Reading the interface between a minibinder and a DUF1048 protein

The surface that the binder covers is mostly helical, with some loop, and it mixes hydrophobic side chains with acidic and basic ones. It belongs to the target, a DUF1048 domain-containing protein from Nocardioidaceae. Every structure and binding effect described here is computed, and none is measured.

Target sequence: MPKWREEKKRYKQYKARKAQLPASYGETIDAVERYALRFGPATGESVVAMLEELIEIIEKGQKDNVTVREIVGDDPVRFADELLKRYPTNPWAAKEQQRLADTVNHVARSEA

The starting binder, a 70-residue minibinder: SEARRRRRLIRRLRRALRRYLRRNGLSGKSPEEIENIVAKMIPYLLVNGLEDPDDVTDDDIEEAIEEALG

Backbone model:
Amino acid sequence: MPKWREEKKRYKQYKARKAQLPASYGETIDAVERYALRFGPATGESVVAMLEELIEIIEKGQKDNVTVREIVGDDPVRFADELLKRYPTNPWAAKEQQRLADTVNHVARSEA
Amino acid sequence: SEARRRRRLIRRLRRALRRYLRRNGLSGKSPEEIENIVAKMIPYLLVNGLEDPDDVTDDDIEEAIEEALG
């Protein structure tokens, strides 16, 4: 099955999960989406992974009766930026970073 | 850049959304509602394999609008 068909299914499940949350939590997710998706991931995998982490954070807080303010904190922009940092916006750069690491690791092993 | 390409895609999506809403008698939405719908269109396009903004057609955008409104 193509990778993007799996991502499409995950995104559909994400939307269903969001719809089940109380309104204040859903509105918070919508606000973070509006901000994050302006700058955010450019692949299906990275965007769905970011949204899944976002809703997992919010769902856990809601289940534990933690308010939106307590989940997000005093700086919603910082909250969103910390999330974005975990999901690179330039997949080419991430690939090149991995190639560098792999090359050095290979070279280091052959020095032994 | 990629930031410039993303901003350009967002402007195109917003313009298409506003046009779609006018054509269908749905023009009473607030600016915040418009931006929320546009934000939902982006992951839809990406998970449907449309990772290059240059590959996005007007038909793709209309599908994304209808999904975001449904």
């Amino acid at each position: 099955m193509p990778k993007w068909r799996e991502e499409k299914k995950r995104y559909k499940q994400y939307k269903a999960r969001k719809a089940q949350l109380p309104a204040s939590y859903g509105e918070t997710i919508d606000a973070v989406e509006r901000y994050a998706l302006r700058f955010g991931p450019a692949t299906g995998e990275s965007v769905v992974a970011m949204l899944e982490e976002l809703i997992e954070i919010i769902e856990k807080g809601q289940k534990d009766n933690v308010t939106v303010r307590e989940i997000v904190g005093d700086d919603p922009v910082r909250f969103a930026d910390e999330l974005l940092k975990r999901y690179p916006t330039n997949p080419w750069a991430a690939k090149e970073q991995q190639r560098l690491a792999d090359t050095v690791n290979h070279v280091a092993r052959s020095e032994a | 850049s990629e930031a410039r390409r993303r901003r350009r895609l967002i402007r195109r999506l917003r313009r298409a959304l506003r046009r779609y809403l006018r054509r269908n008698g749905l023009s009473g939405k607030s600016p915040e509602e418009i931006e929320n719908i546009v934000a939902k269109m982006i992951p839809y396009l990406l998970v449907n394999g449309l990772e290059d903004p240059d590959d996005v057609t007007d038909d793709d955008i209309e599908e994304a609008i209808e999904e975001a409104l449904g």

At the start, binder helix 1 lies near target L37, R38 and P41, helix 2 runs across target R34, L37, Y11 and V47, and helix 3 reaches target K15. Mutations always refer to the binder. Each variant is made from, and compared with, the current lead, which is initially the starting design.

Briefly: what does P43M+V47I do to binding?

Prediction: It impairs it severely. Both positions are in helix 2. Binder P43 packs against target Y11, L37, V47 and L51; methionine keeps most of these but trades V47 for E33. Isoleucine at 47 keeps valine's contacts with target E7, K8 and Y11 and adds V48, while binder K40 loses its backbone hydrogen bond to Y11. Two larger side chains may crowd this face, though neither can be blamed alone.

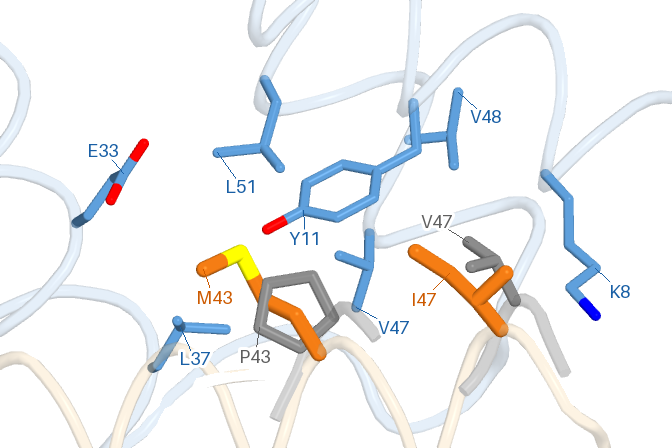
P43M+V47I beside target K8, Y11, L37, V47 and L51, with old side chains in gray, new ones in orange and target residues in blue. Here and below, any dashes link polar atoms that lie close in one sampled model; the text follows the consensus of the predictions, so the two can differ.

Is the E2Y variant worse at binding than the current lead?

Prediction: No, it is better. Near the start of helix 1, glutamate rests against target N90. Tyrosine packs on target A42 and P91 instead, and binder R6 gains packing against target F39 and G40. An aromatic ring probably suits these nonpolar neighbours better than a carboxylate does. E2Y is carried forward.

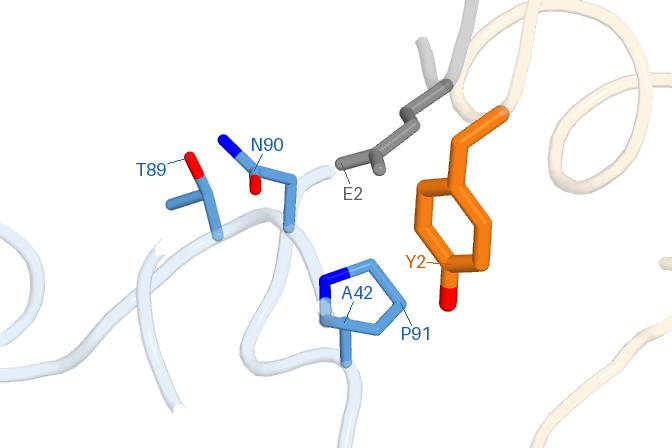
E2Y with target A42, T89, N90 and P91.

Is the E67M variant a stronger binder?

Prediction: No, it binds about as well. In helix 3, binder E67 forms a salt bridge with target K15, which methionine only grazes. Binder R6 gains a hydrogen bond to the backbone of target G40. The salt bridge seems dispensable, or its loss is offset, and the current lead stays.

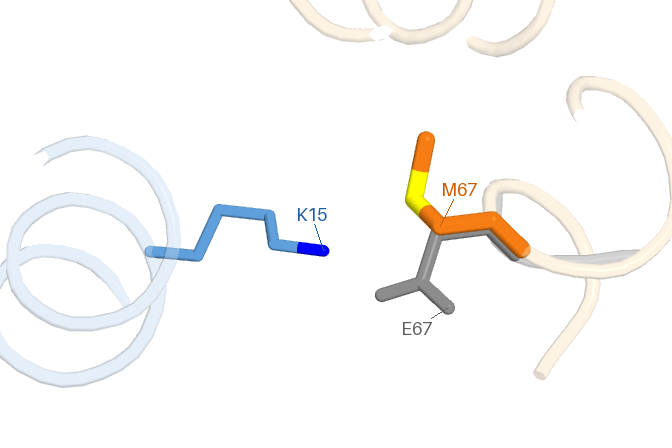
E67M beside target K15.

How does L46N+V47L affect the thermodynamic favourability of binding?

Prediction: It goes down sharply. In helix 2, binder L46 packs on target A42, T43 and V47, and binder V47 on target E7, K8 and Y11. The variant cannot be placed reliably on the target, so its contacts are unknown. A polar amide in a largely nonpolar site could be costly, as could extra bulk at 47, but the two effects cannot be separated.

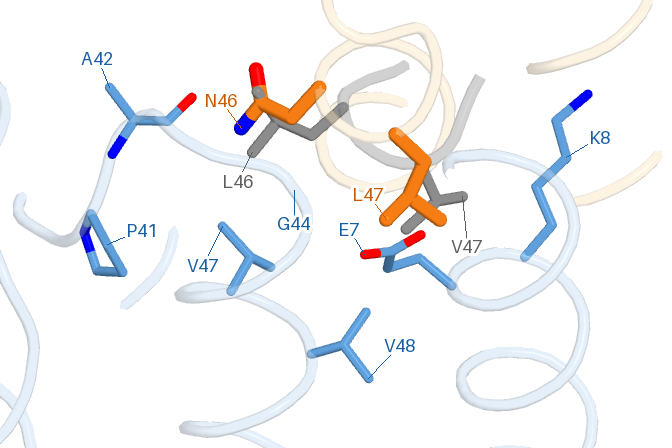
L46N+V47L near target E7, K8, A42 and V47.

Is R6L harmful or helpful?

Prediction: Very harmful, apparently. From helix 1, binder R6 hydrogen-bonds to the backbone of target L37 and P41 and packs on F39 and G40. With leucine, no trustworthy binding arrangement emerges. Arginine can donate hydrogen bonds to several backbone carbonyls at once, which a hydrocarbon side chain cannot do, so an anchor is probably lost.

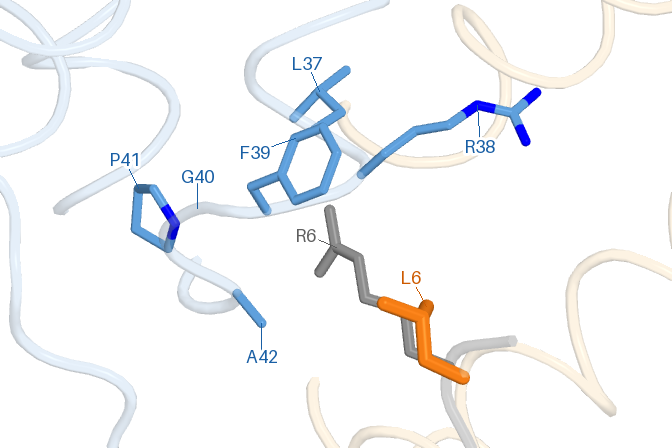
R6L beside the target stretch from L37 to A42.

Briefly: what is the effect of I10E on binding?

Prediction: It impairs it greatly. Binder I10, one turn further along helix 1, packs on target R38. Glutamate might seem a natural partner for that arginine, yet it makes no lasting contact, and packing also disappears between binder R6 and target F39 and between binder E32 and target R34. The position appears to need nonpolar packing more than an opposite charge.

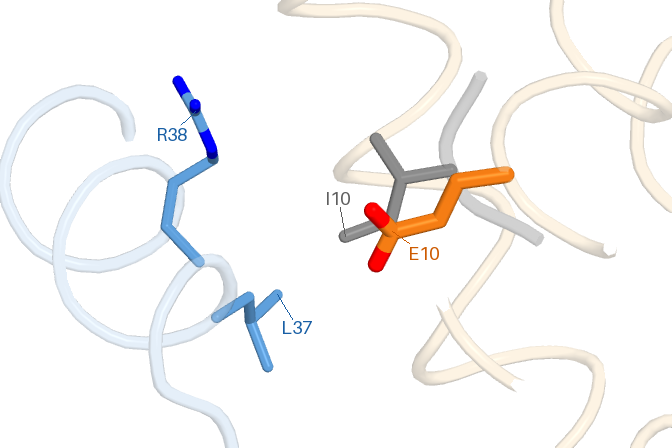
I10E with target L37 and R38.

Does the P43I+E67D variant bind worse than the current lead?

Prediction: No, it binds better. Isoleucine in helix 2 keeps proline's packing on target Y11, L37 and L51, though not V47, and aspartate in helix 3 keeps the salt bridge to target K15. Nearby contacts reshuffle: binder E35 now packs on target R34 in place of binder A39, and binder K40 loses its backbone bond to Y11. Isoleucine may fit the hydrophobic patch well while restoring the backbone NH that proline lacks. Methionine also restores that NH, however, and neither mutation here is tested alone. Both are carried forward.

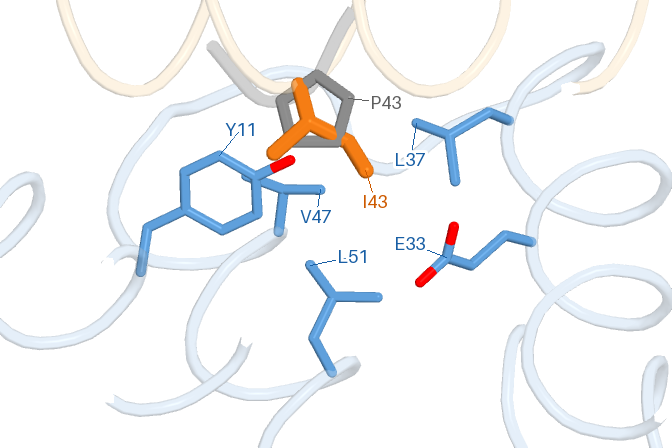
P43I among target Y11, E33, L37, V47 and L51.

Does K40L make a stronger binder?

Prediction: No, a weaker one. In helix 2, lysine only brushes target Y11 and K18, and leucine only brushes Y11 and E33. Such light contacts explain little. With acidic target D30 and E33 nearby, the positive charge may be worth keeping.

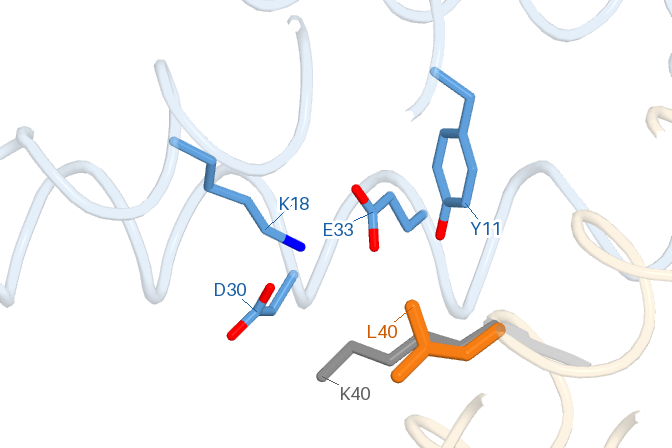
K40L near target Y11, K18, D30 and E33.

What happens to the thermodynamic favourability of binding with V47A?

Prediction: It goes up. Valine in helix 2 packs on target E7, K8 and Y11, whereas alanine touches only Y11. Meanwhile binder R6 shifts away from target F39 and G40, gaining hydrogen bonds to the backbone of A36 and R38 and packing on R38. A smaller side chain may let the binder seat better, which would fit the poor results of both paired variants with larger residues at 47. V47A joins the current lead.

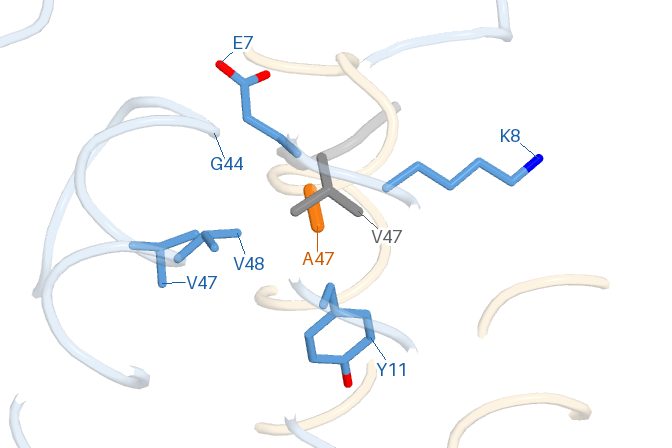
V47A with target E7, K8, Y11 and V48.

Does D60L harm or help?

Prediction: It appears to do great harm. Neither aspartate nor leucine at this helix 3 position has a stable contact with the target. Binder Y2 gains packing on target W92, but binder loop residue E51 loses its packing on target T43 and its hydrogen bond to the G44 backbone. The effect looks indirect, perhaps acting through the binder's own fold or charge.

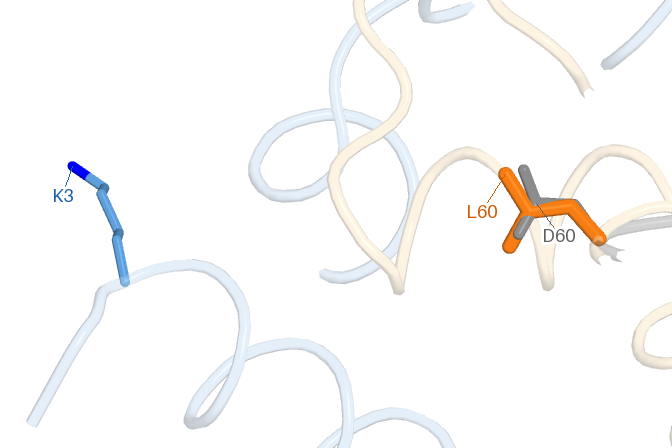
D60L with target K3.

In brief, how does I42Y change binding?

Prediction: It impairs it badly. Both isoleucine and tyrosine pack on target L37 from helix 2. However, binder V38 loses its own contact with L37, and binder R6, while gaining a bond to target G40, loses its bond to the P41 backbone and its packing on R38. The larger ring probably displaces its neighbours.

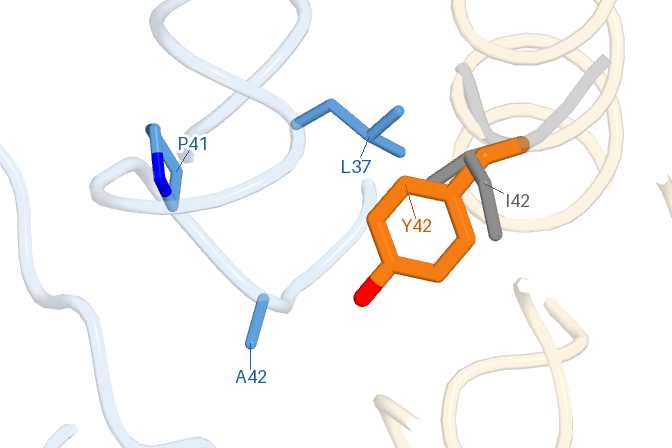
I42Y beside target L37, P41 and A42.

Is the A39E variant a poorer binder than the current lead?

Prediction: Yes, far poorer. Alanine in helix 2 packs on target L37. Glutamate keeps that contact and adds packing and a salt bridge with target R34. Yet binder Y2 loses target P91, and binder R6 loses its bonds to the A36 and R38 backbone. The new ion pair apparently cannot pay for fitting a longer, charged side chain beside L37.

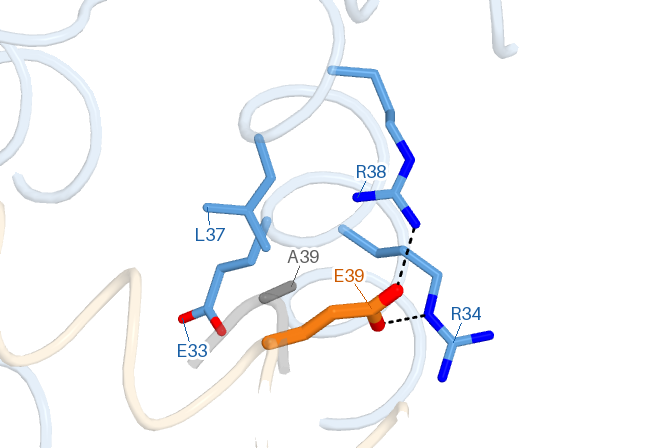
A39E with target E33, R34, L37 and R38.

Does the G49W variant bind more strongly?

Prediction: No, much more weakly. Binder G49 sits in a loop and has no consistent target contact, and the tryptophan variant gives no dependable model of the complex. Contacts cannot explain this. Glycine allows backbone angles that other residues resist, so the loop may need it, or may simply lack room for a large ring.

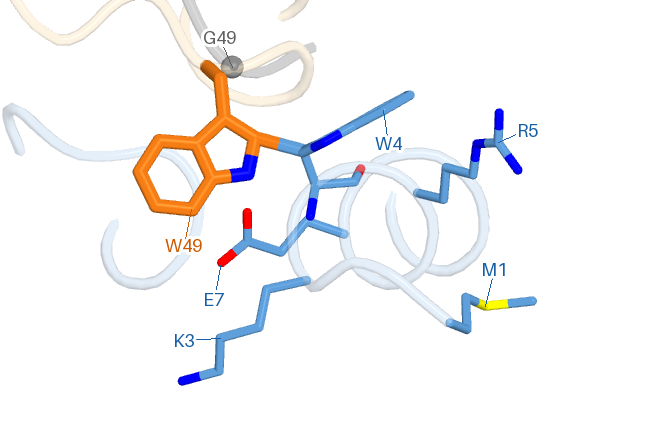
G49W near target M1, K3, W4, R5 and E7.

How is the thermodynamic favourability of binding affected by I10F?

Prediction: It falls steeply. In the current lead, I10 of helix 1 packs on both target L37 and R38. Phenylalanine keeps only R38, and binder R6 loses its bonds to the A36 and R38 backbone. Being hydrophobic seems insufficient here, and the flat ring may be the wrong shape.

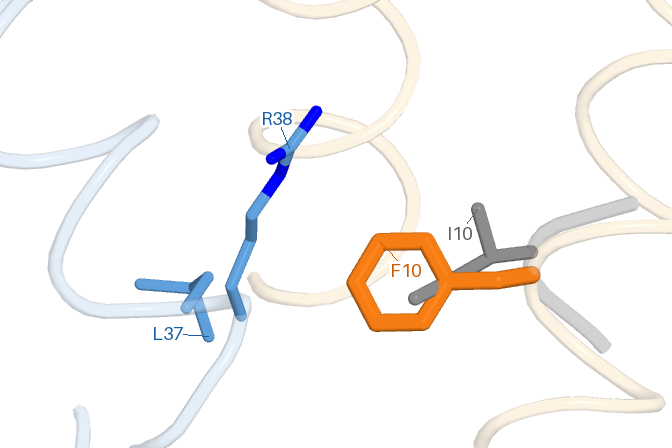
I10F beside target L37 and R38.

Is Y2N harmful or helpful?

Prediction: Strongly harmful, it seems. Tyrosine's packing on target A42 and P91 disappears, and asparagine finds no stable partner. Binder R6 again loses its hold on target A36 and R38, though binder N48 gains a hydrogen bond to target K8. Like the original glutamate, a polar side chain without a ring seems unable to secure this end of helix 1.

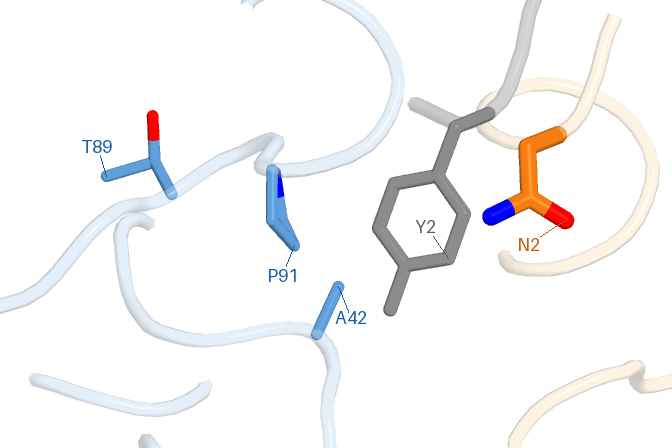
Y2N with target A42, T89 and P91.

Briefly: what does R6L do to binding when made in the present lead?

Prediction: It impairs it severely. Arginine now hydrogen-bonds to the backbone of target A36, L37, R38 and P41, whereas leucine merely skims G40. Binder Y2 loses target A42, and binder I10 and V38 both lose L37. Helix 2 picks up contacts with target R34, but these apparently cannot replace the helix 1 anchor.

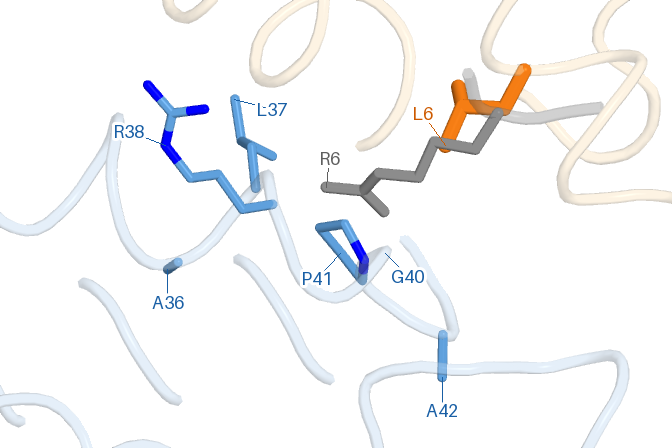
R6L beside target A36, L37, R38, G40 and P41.

Is the V38K variant worse at binding than the current lead?

Prediction: Yes, much worse. Binder V38 in helix 2 packs on target L37, while lysine makes no lasting contact. A positive charge is probably ill suited to a spot beside this leucine and near target R34 and R38. Binder R6 also loses its bonds to A36 and R38, although that loss recurs in so many variants that it may be a general sign of altered seating.

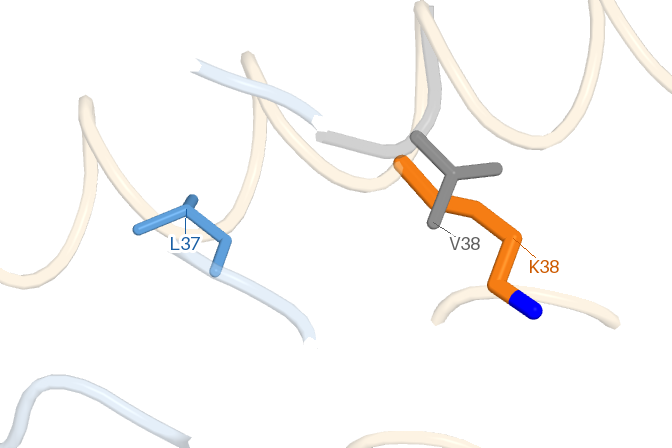
V38K with target L37.

Is the I10M variant a stronger binder?

Prediction: No, it is a far weaker one. Methionine in helix 1 keeps neither of isoleucine's contacts, with target L37 and R38, and binder R6 shows the same losses as before. Taken with glutamate and phenylalanine, this suggests that the site prefers isoleucine's compact, branched, nonpolar shape.

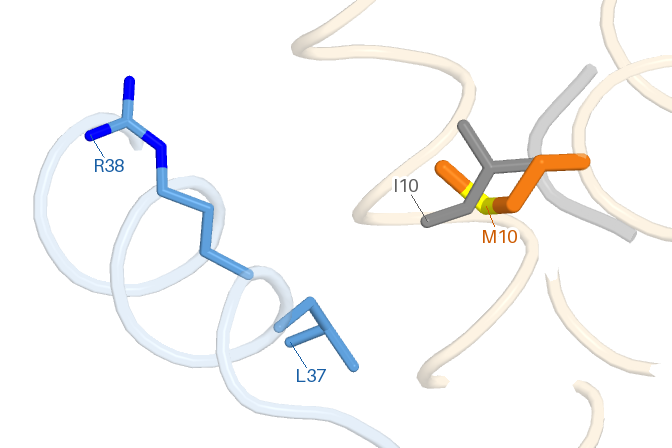
I10M beside target L37 and R38.

What does Y2V+A39E do to the thermodynamic favourability of binding?

Prediction: It goes down a long way. Valine in helix 1 loses tyrosine's packing on target A42 and P91. Glutamate in helix 2 keeps alanine's contact with target L37 and again pairs with R34. The binder shifts on the target, and its R6 lets go of A36 and R38. A39E is already very damaging alone, so valine's share is unknown.

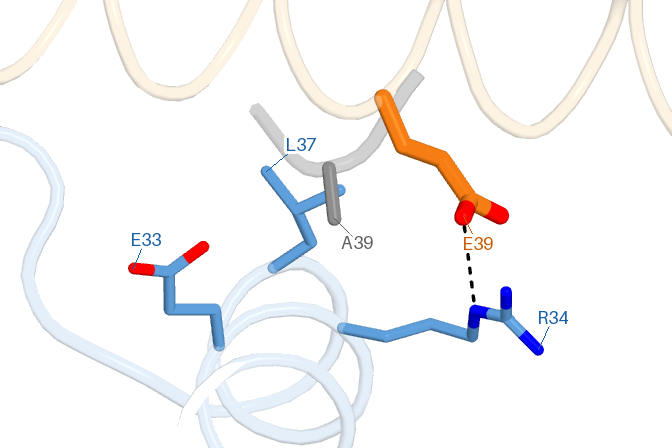
A39E with target E33, R34 and L37.

The best design overall carries E2Y+P43I+V47A+E67D. It is predicted to bind far better than the start, and its interface is modelled with confidence.

Final sequence: SYARRRRRLIRRLRRALRRYLRRNGLSGKSPEEIENIVAKMIIYLLANGLEDPDDVTDDDIEEAIEDALG

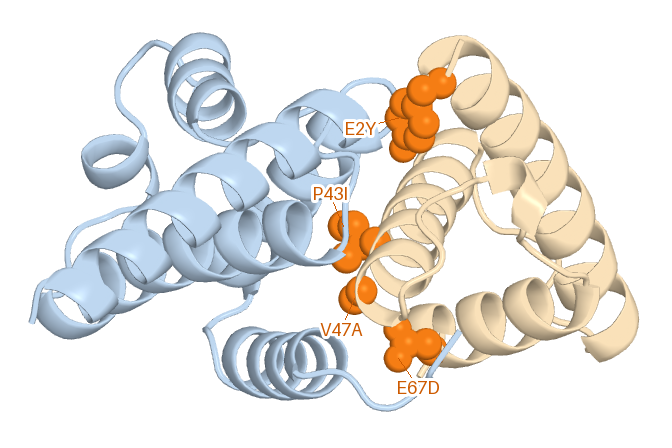
The final complex, with the target in pale blue, the binder in pale orange and side chains that differ from the start as orange spheres.

The predictions favor a binder that grips target L37 and the loop after it. On helix 1, that means arginine at 6 to hydrogen-bond with the target backbone, tyrosine at 2 against target A42 and P91, and isoleucine at 10 against target L37 and R38. On helix 2, they favor modest nonpolar side chains around target L37 (binder V38, A39 and I42) and a small alanine at 47 against target Y11. Binder I43 and L46 cover the neighbouring hydrophobic patch, though neither position is tested alone.

Among the charges, the predictions favor lysine at 40, which forms salt bridges with target D30 and E33 in the final model, while the bridge from binder 67 to target K15 looks optional. They argue against charged residues or large rings at the positions packed around target L37, even when a new salt bridge forms. They also favor leaving binder G49 and D60 in place, although neither has a steady contact with the target.